# Designing a minibinder for a Phyllobacterium DUF982 protein

The target was a DUF982 domain-containing protein from Phyllobacterium, or possibly one domain of it.

Target sequence: MMFKPVKVRTPDGGSPKRIVSLAEATEFILLEWPPSDSMTLEHARQACLDAISGKVPVETARAAFIAAAKESGIYVRRSKLKKLVRLVTDTATPSNAADPSAA

Starting binder: SSEDKKKKFRKKQRKFMLQLAEALMKKAGEEGDPELYEKAKKLYEEVKKAKDEKVFREDRIKIVKFLKKVMKEAQ

Backbone model:
């Protein structure tokens, strides 16, 4: 089951990773989280365990993962809307070079 | 203190890995899949007995693959 995407920075500074499932959130915590002693990360670990066990819905683990990501400074705001808005404004702006006003 | 923070983090990651293996083993048992349960049990015992960082990294990758199977996200 997938949930609404969460974007996080990777430790090597590459493109943000999109996390769309409990398995991916758990994977990122286990393999890619920067060294930290934060309580929000401990809460995220427990929420993932509880969701795997069926004790809480996956949305609970997603919320805890976001809280930990924000505290650790790796949370990235989604920008799909900004990209879509830019594409729309580009198509609405007439091109003078090769685009006659026929349309 | 930076070294101490990294040591504490590694200990917590190892604990989390063990907790994941245990949770996946219990989940597989509840699903009534004996083949999956035996694989989970084998992985849990491997993680519990692991004592160095090389085995720890390989076990983390195995746990993630197994998690995807149990949650049926990869089919």
């Amino acid at each position: 089951m997938m949930f609404k995407p969460v974007k996080v920075r990777t430790p090597d500074g590459g493109s943000p990773k999109r996390i769309v499932s409990l398995a991916e959130a758990t994977e990122f915590i286990l393999l890619e989280w920067p060294p930290s002693d934060s309580m929000t990360l401990e809460h995220a670990r427990q929420a993932c365990l509880d969701a795997i066990s069926g004790k809480v819905p996956v949305e609970t683990a997603r919320a805890a993962f976001i809280a930990a990501a924000k505290e650790s400074g790796i949370y990235v705001r989604r920008s799909k809307l900004k990209k879509l808005v830019r594409l729309v404004t580009d198509t609405a702006t007439p091109s003078n070079a090769a685009d006659p006003s026929a349309a | 203190s930076s070294e101490d923070k990294k040591k504490k983090f590694r200990k917590k990651q190892r604990k989390f890995m063990l907790q994941l293996a245990e949770a996946l083993m219990k989940k597989a048992g509840e699903e009534g899949d004996p083949e999956l349960y035996e694989k989970a049990k084998k992985l849990y015992e491997e993680v519990k007995k692991a004592k160095d960082e090389k085995v720890f990294r390989e076990d983390r990758i195995k746990i993630v693959k197994f998690l995807k199977k149990v949650m049926k996200e990869a089919q």

Every verdict on binding came from scoring predicted interfaces, so structures and outcomes alike were computed, not measured.

## Lys12Tyr

The first candidate put tyrosine in place of Lys12, a residue in the binder's first helix that only grazed the target's Glu42 and Arg45. It ranked about level with the starting design, which remained the running best. The ring brushed the same residues just as lightly, apparently finding little to grip.

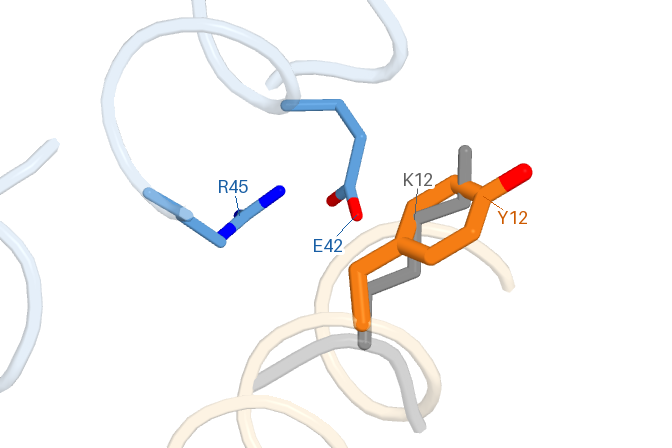
Lys12Tyr near target Glu42 and Arg45, with the old side chain in gray, the new one in orange and target residues in blue. The close-ups each come from a single predicted structure, whose polar contacts are dashed; the text goes by what most predictions agree on, which may be fewer bonds.

## Gln13Asn

Next door, the binder's Gln13 hydrogen-bonded to the target's Arg45 and to the backbone of Ile29 and Leu30. Shortening it to asparagine was predicted to strengthen binding, and this became the running best.

Asn13 kept only the Arg45 bond, while binder Leu20 gained contact with target Leu30, and binder Arg57 with target Leu31. A shorter amide may have let the helices settle more comfortably against the target.

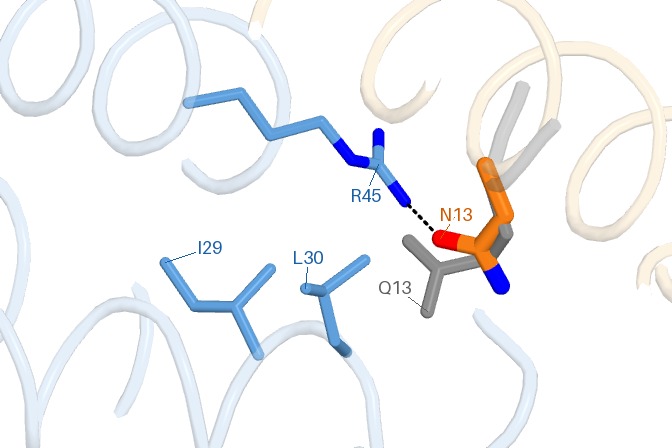
Gln13Asn with target Ile29, Leu30 and Arg45.

## Phe16Leu/Leu20Asp

Both changes fell in the first helix. Phe16 lay against the target's Thr26, Ile29, Leu30, Arg45 and Leu49, and Leu20 shared Thr26, Leu30 and Leu49. Predicted affinity was far lower, and the binder could not be placed reliably. Shrinking the ring and bringing a charge onto this greasy patch could each have been costly.

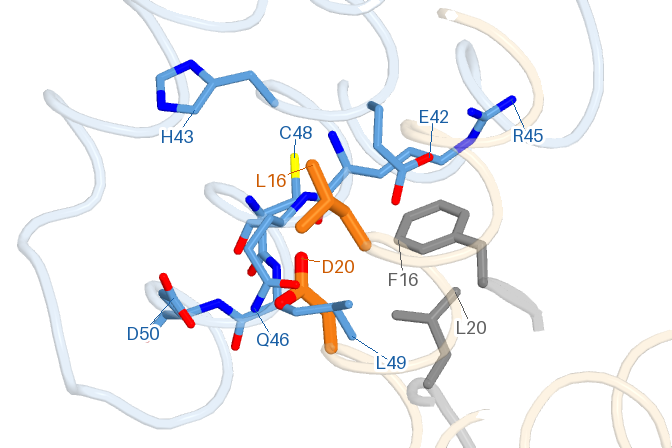
Phe16Leu/Leu20Asp laid onto the earlier design's pose, with target residues including Arg45, Gln46 and Leu49.

## Val64Ala/Glu73Leu

Val64, in the binder's third helix, rested on target Glu27, and Glu73, in the tail beyond it, hydrogen-bonded to target Ser21. The candidate roughly matched the running best in silico and was not kept. Ala64 still reached Glu27 and also met Leu31, while Leu73 made no lasting contact. Neither valine's bulk nor the Ser21 bond seemed essential.

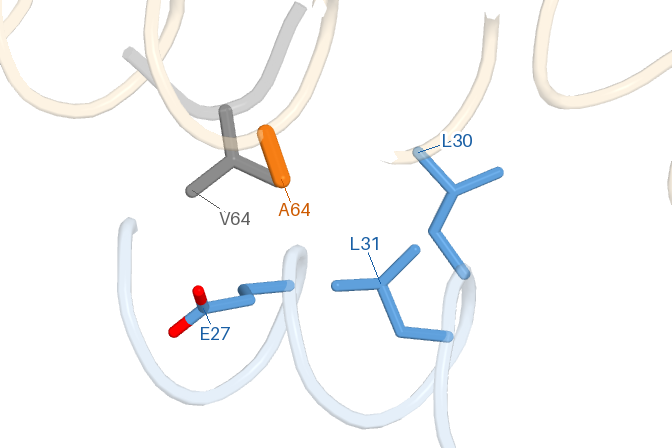
Val64Ala with target Glu27, Leu30 and Leu31.

## Phe9Leu/Ile63Leu

The binder's Phe9 nestled among the target's Trp33, Pro34, Pro35 and Leu41, whereas Ile63 in the third helix just skimmed Leu30. With leucine at both positions, the design ranked worse.

Leu63 made firmer contact with Leu30, but Leu9 shifted along the target loop to Pro35, Ser36 and Asp37. Aromatic rings sit well against proline and tryptophan, so losing that fit was the likelier cost.

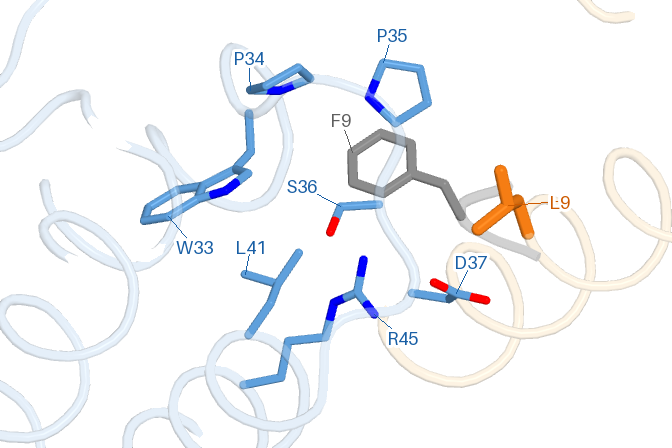
Phe9Leu with the target's Trp33 to Asp37 loop, Leu41 and Arg45.

## Gln19His/Leu67Tyr

Gln19 in the first helix leaned on target Leu49, and Leu67 in the third covered target Ala23, Thr26 and Ile52. This pair underperformed by a wide margin in silico. His19 retained Leu49, and Tyr67 kept leucine's partners and added Leu22. The contacts did not explain the drop, though tyrosine may have been too bulky or polar there.

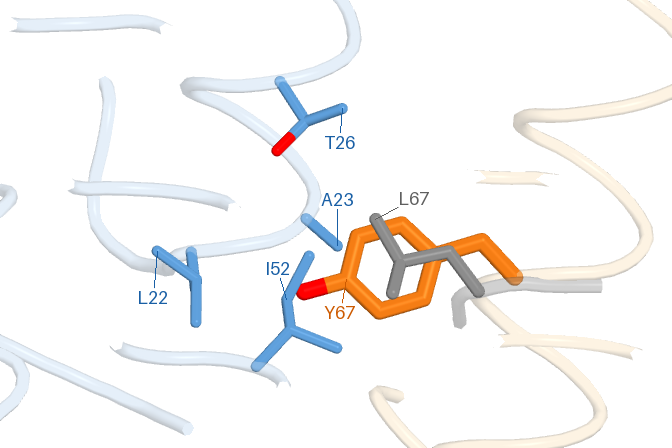
Leu67Tyr with target Leu22, Ala23, Thr26 and Ile52.

## Phe9Tyr/Glu73Asp

This candidate added a hydroxyl to Phe9, beside the target's Trp33 and prolines, and shortened Glu73, the partner of target Ser21. Predicted affinity fell.

Tyr9 hydrogen-bonded to the Trp33 backbone but lost Pro34, and Asp73 no longer held Ser21. Binder Asn13 also traded target Arg45 for the Leu30 backbone. Since the Ser21 bond had seemed dispensable, the hydroxyl was the stronger suspect.

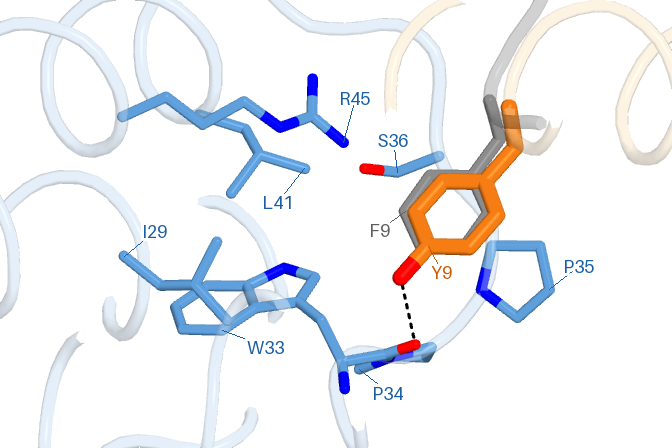
Phe9Tyr with target residues including Trp33, Pro34, Pro35 and Leu41.

## Phe9Asp/Gln19Met

Here aspartate replaced the binder ring lying against target Trp33, Pro34, Pro35 and Leu41, and methionine replaced Gln19 over target Leu49. The changes were predicted to weaken binding.

Met19 stayed on Leu49. Asp9 formed a salt bridge with Arg45 and a hydrogen bond to the Ser36 backbone, but of the ring's partners it kept only Pro35. Polar bonds, which compete with water, probably could not repay the lost nonpolar contact.

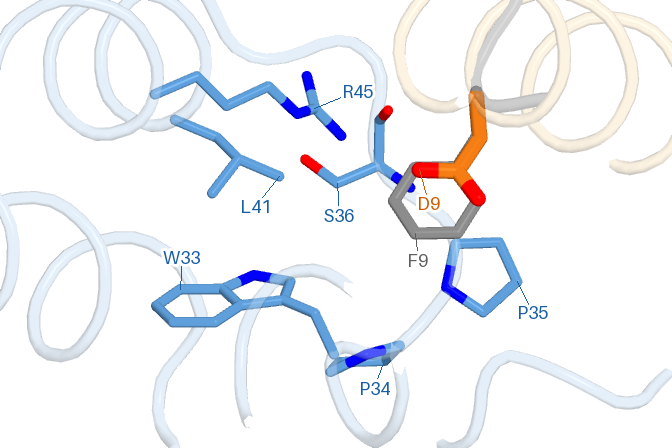
Phe9Asp with target residues including Pro35, Ser36 and Arg45.

## Phe9Leu/Leu20Val

Leucine again replaced Phe9 at the target's Trp33 loop, while Leu20, which touched target Thr26, Leu30 and Leu49, became valine. The candidate ranked far worse.

Leu9 shifted toward Ser36 and Asp37 as before, and Val20 fell short of Leu30. The steeper drop than with Phe9Leu/Ile63Leu hinted that valine, shorter and less suited to helices, added a cost of its own.

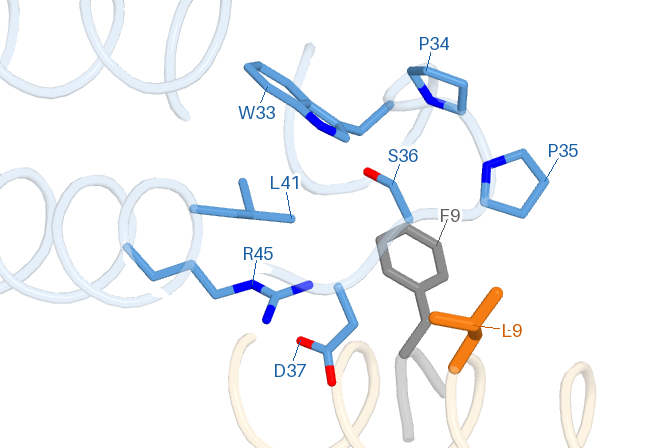
Phe9Leu with target residues including Trp33, Pro35, Ser36 and Asp37.

## Phe9Gly/Arg60Met

These changes removed Phe9's side chain from the target's Trp33 loop and replaced third-helix Arg60, which lay across target Leu30 and Leu31 and hydrogen-bonded to the Leu30 backbone. Predicted affinity was lower.

Gly9 hardly reached the loop, and Met60 preserved the leucine contacts without the hydrogen bond. Either loss could have mattered, and new contacts from the binder's Lys8, Arg10 and Lys12 evidently did not compensate.

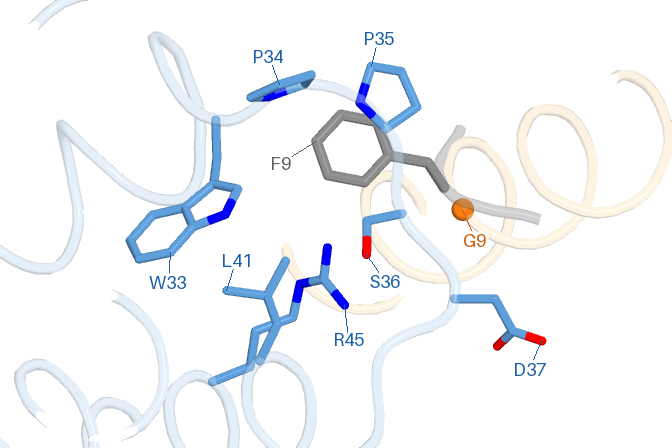
Phe9Gly with the target's Trp33 to Asp37 loop, Leu41 and Arg45.

## Lys12Tyr with Asn13

Lys12Tyr returned, now alongside Asn13, in a binder whose Lys12 lightly brushed target Asp37, Glu42 and Arg45. This time it underperformed in silico.

Tyr12 grazed only Arg45, and the binder's Leu20 and Arg57 lost the target contacts that had arrived with Asn13. The ring may have disturbed that fit, although the contacts gave no firm explanation.

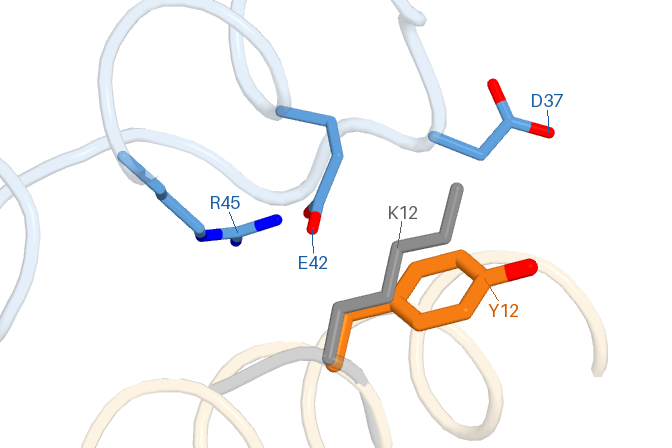
Lys12Tyr with target Asp37, Glu42 and Arg45.

## Ile61Val/Glu73Lys

Third-helix Ile61, which touched target Leu31, was trimmed to valine, and Glu73, bonded to target Ser21, had its charge reversed. Predicted affinity was essentially unchanged, and the running best stood.

Neither new residue held on to the target, but binder Val64 picked up Leu31 and Lys12 formed a salt bridge with target Asp37. The Leu20 and Arg57 contacts lost with Tyr12 vanished here too, so they seemed replaceable.

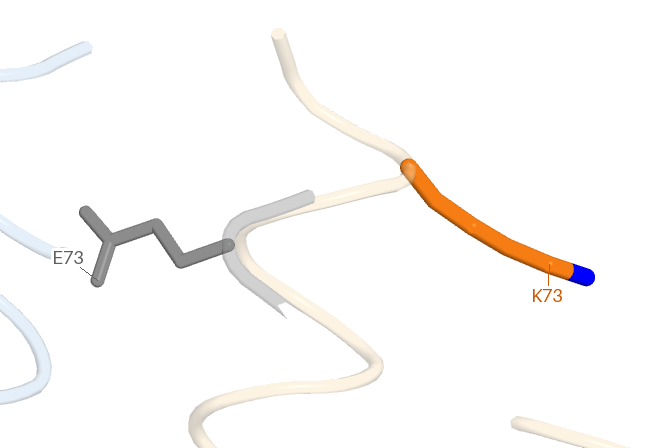
Glu73Lys, with the old binder laid onto the new pose and no target residue close enough to draw.

## Lys27Tyr/Glu73Ile

Lys27 in the first helix hydrogen-bonded to the backbone of target Ile52, and Glu73 to target Ser21. Replacing both gave a design that ranked worse. Neither Tyr27 nor Ile73 engaged the target consistently, and binder Leu67 lost target Ala23. Position 73 had tolerated leucine and lysine, which pointed tentatively to Lys27's bond as the important loss.

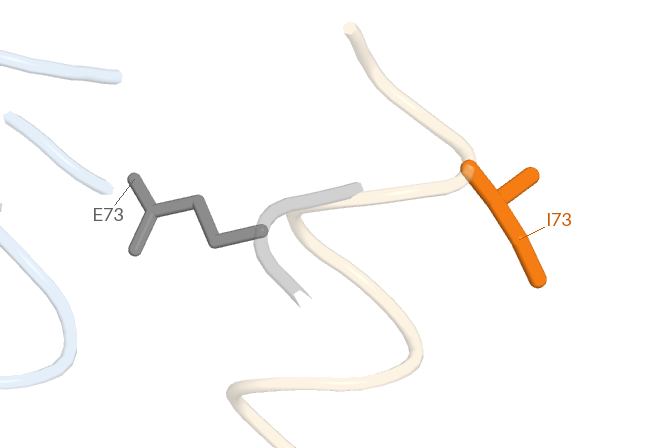
Glu73Ile, with the old binder laid onto the new pose and no target residue within drawing range.

## Asn13Tyr/Leu67Thr

The binder's Asn13 bonded to target Arg45, while Leu67 spanned target Ala23, Thr26 and Ile52. Enlarging the first and shrinking the second was predicted to weaken binding.

Tyr13 lost the hydrogen bond and sat only loosely near the target, and binder Phe9 came away from target Trp33 and Pro34. Thr67 retained just Ala23. Crowding at one site and a gap at the other could both have contributed.

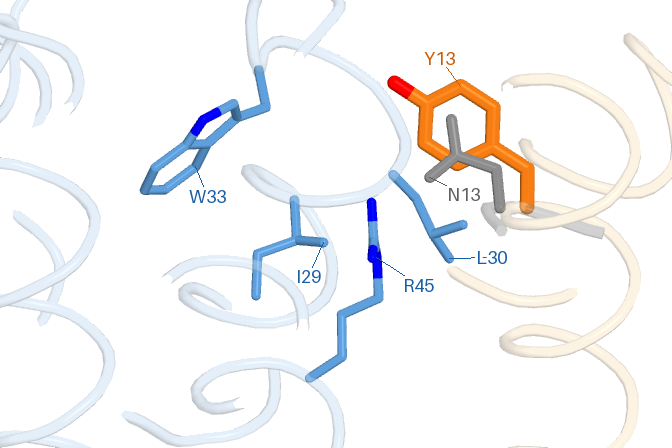
Asn13Tyr with target Ile29, Leu30, Trp33 and Arg45.

## Lys8Asn

Lys8, early in the binder's first helix, formed a salt bridge with target Asp37. With asparagine there the ranking hardly moved, and the change was not carried forward. Asn8 made only glancing contact with Asp37, suggesting that this salt bridge at the edge of the interface was worth little.

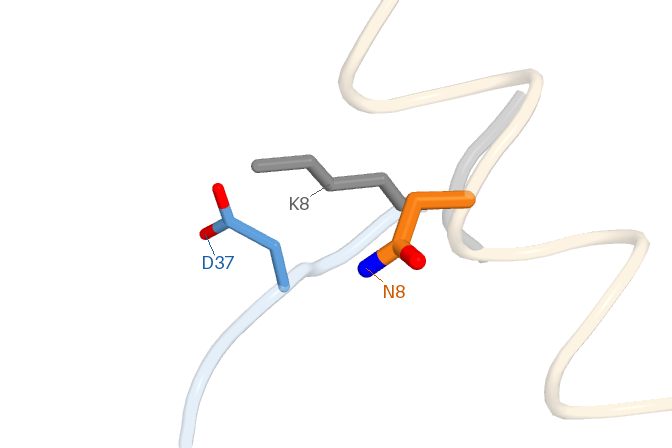
Lys8Asn with target Asp37.

## Phe16Gln

This candidate changed only Phe16, the binder ring spread over target Thr26, Ile29, Leu30, Arg45 and Leu49. Predicted affinity dropped sharply.

Gln16 kept Arg45 and Leu49 and hydrogen-bonded to Glu42, but left Thr26, Ile29 and Leu30. Binder Phe9 also lost target Trp33 and Pro34. As a lone change, it was the clearest evidence for Phe16, whose ring appeared both to cover the nonpolar patch and to help seat the helix.

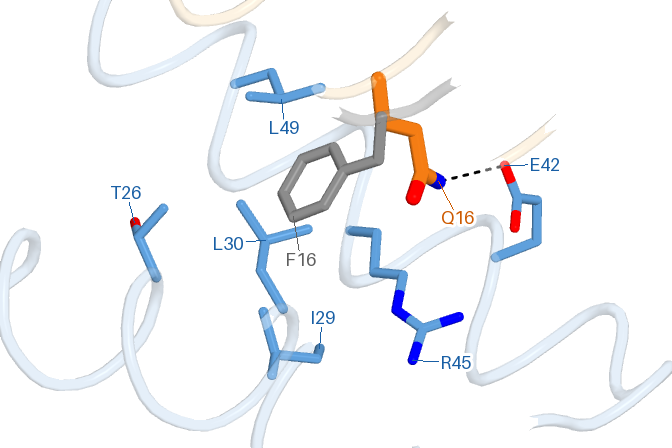
Phe16Gln with target Thr26, Ile29, Leu30, Glu42, Arg45 and Leu49.

## Leu20Arg/Val64Leu

Arginine replaced binder Leu20, which sat against target Thr26, Leu30 and Leu49, and leucine replaced Val64 beside target Glu27. The candidate ranked far below the running best and yielded no trustworthy binding arrangement. As with aspartate, burying a charge at position 20 was the probable problem, though the larger Leu64 could not be ruled out.

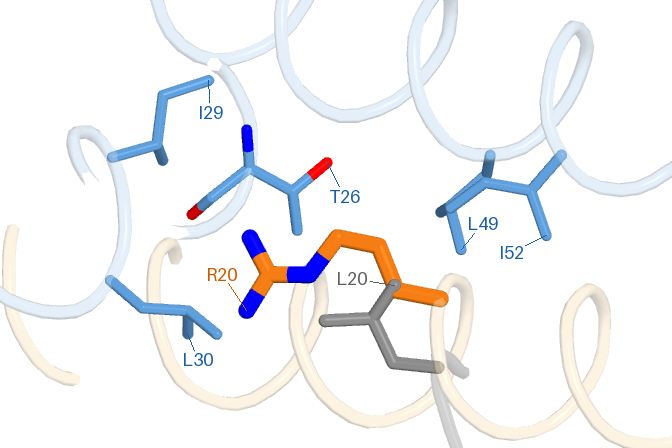
Leu20Arg laid onto the earlier design's pose, with target Thr26, Ile29, Leu30, Leu49 and Ile52.

## Phe16His/Ala23Phe

Histidine took Phe16's place on the target patch around Thr26, Ile29 and Leu30. Further along the same helix, binder Ala23, which just reached target Ile52 and Ser53, became phenylalanine. The pair underperformed badly in silico.

Phe23 pressed against Ile52 and Ser53. His16 behaved much like Gln16, bonding to Glu42 and leaving Thr26 and Ile29, while binder Phe9 again lost Trp33 and Pro34. A smaller, polar ring seemed a poor substitute for phenylalanine.

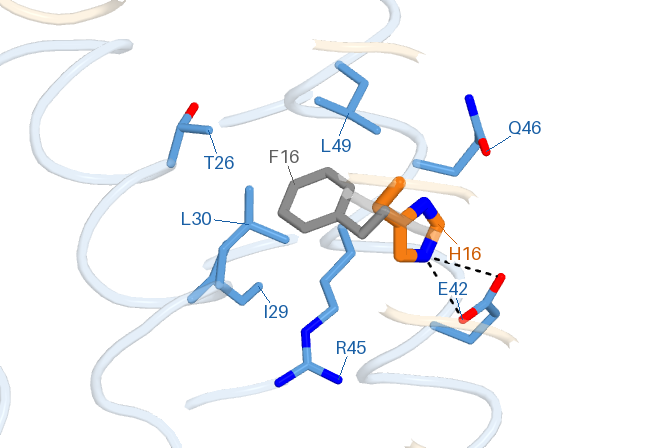
Phe16His with target residues including Thr26, Ile29, Leu30 and Glu42.

## Lys5Thr/Lys12Gly

Both changes removed lysines from the binder's first helix. Lys5 lay along target Pro35, Ser36 and Asp37, and Lys12 skimmed Asp37, Glu42 and Arg45. The candidate outperformed the running best in silico and replaced it.

Thr5 kept Ser36 and Asp37, Gly12 only grazed Arg45, and binder Lys8 lay closer against Asp37. Shedding long, positive side chains may have eased crowding or repulsion near Arg45, but the contacts showed no clear cause, and neither change was tested alone.

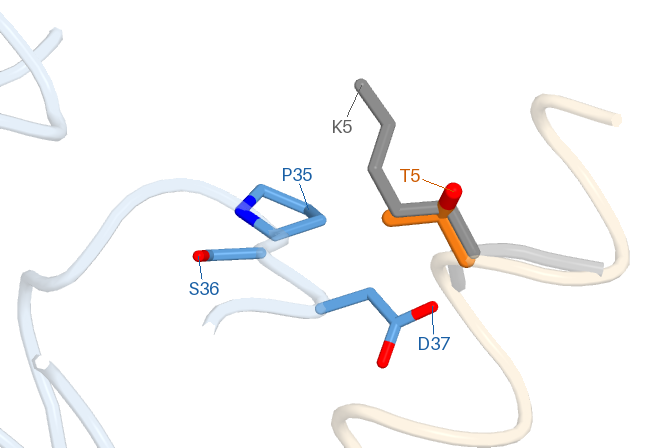
Lys5Thr with target Pro35, Ser36 and Asp37.

## What this target wants from a binder

The best design overall carried Lys5Thr/Lys12Gly/Gln13Asn. It ranked better than the start and had a confidently predicted interface.

Final binder: SSEDTKKKFRKGNRKFMLQLAEALMKKAGEEGDPELYEKAKKLYEEVKKAKDEKVFREDRIKIVKFLKKVMKEAQ

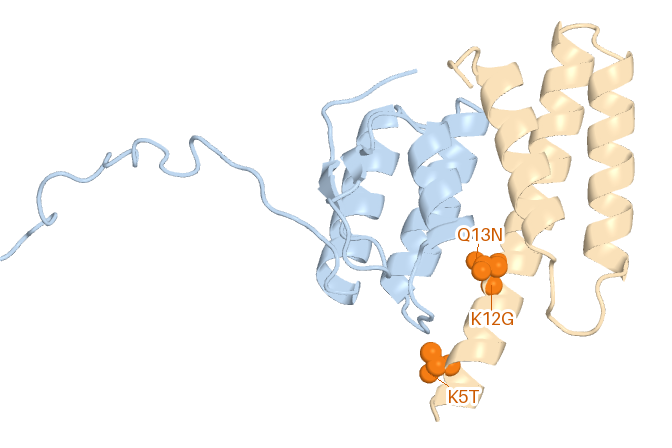
The final complex, with the target in pale blue, the binder in pale orange and side chains that differ from the start as orange spheres.

The predictions favored a nonpolar stripe along the binder's first helix: Phe9 against the target's Trp33, prolines and Leu41, and Phe16 and Leu20 over the patch formed by Thr26, Ile29, Leu30 and Leu49. Every candidate that altered one of these ranked worse, and far worse for positions 16 and 20, although only Phe16 was changed alone.

At binder position 13, they favored a short amide bonding to target Arg45. Paired changes gave weaker support for keeping Leu67 against target Ala23, Thr26 and Ile52, and Lys27 and Arg60 as hydrogen-bond donors to the target backbone. Small residues at binder positions 5 and 12 did well together, while positions 8, 61, 64 and 73 tolerated at least some replacements.

The things to avoid, on these predictions, were a charge at binder position 20, a polar side chain at 16, tyrosine at 12 beside Asn13, and giving up either phenylalanine's nonpolar fit for a new hydrogen bond or salt bridge.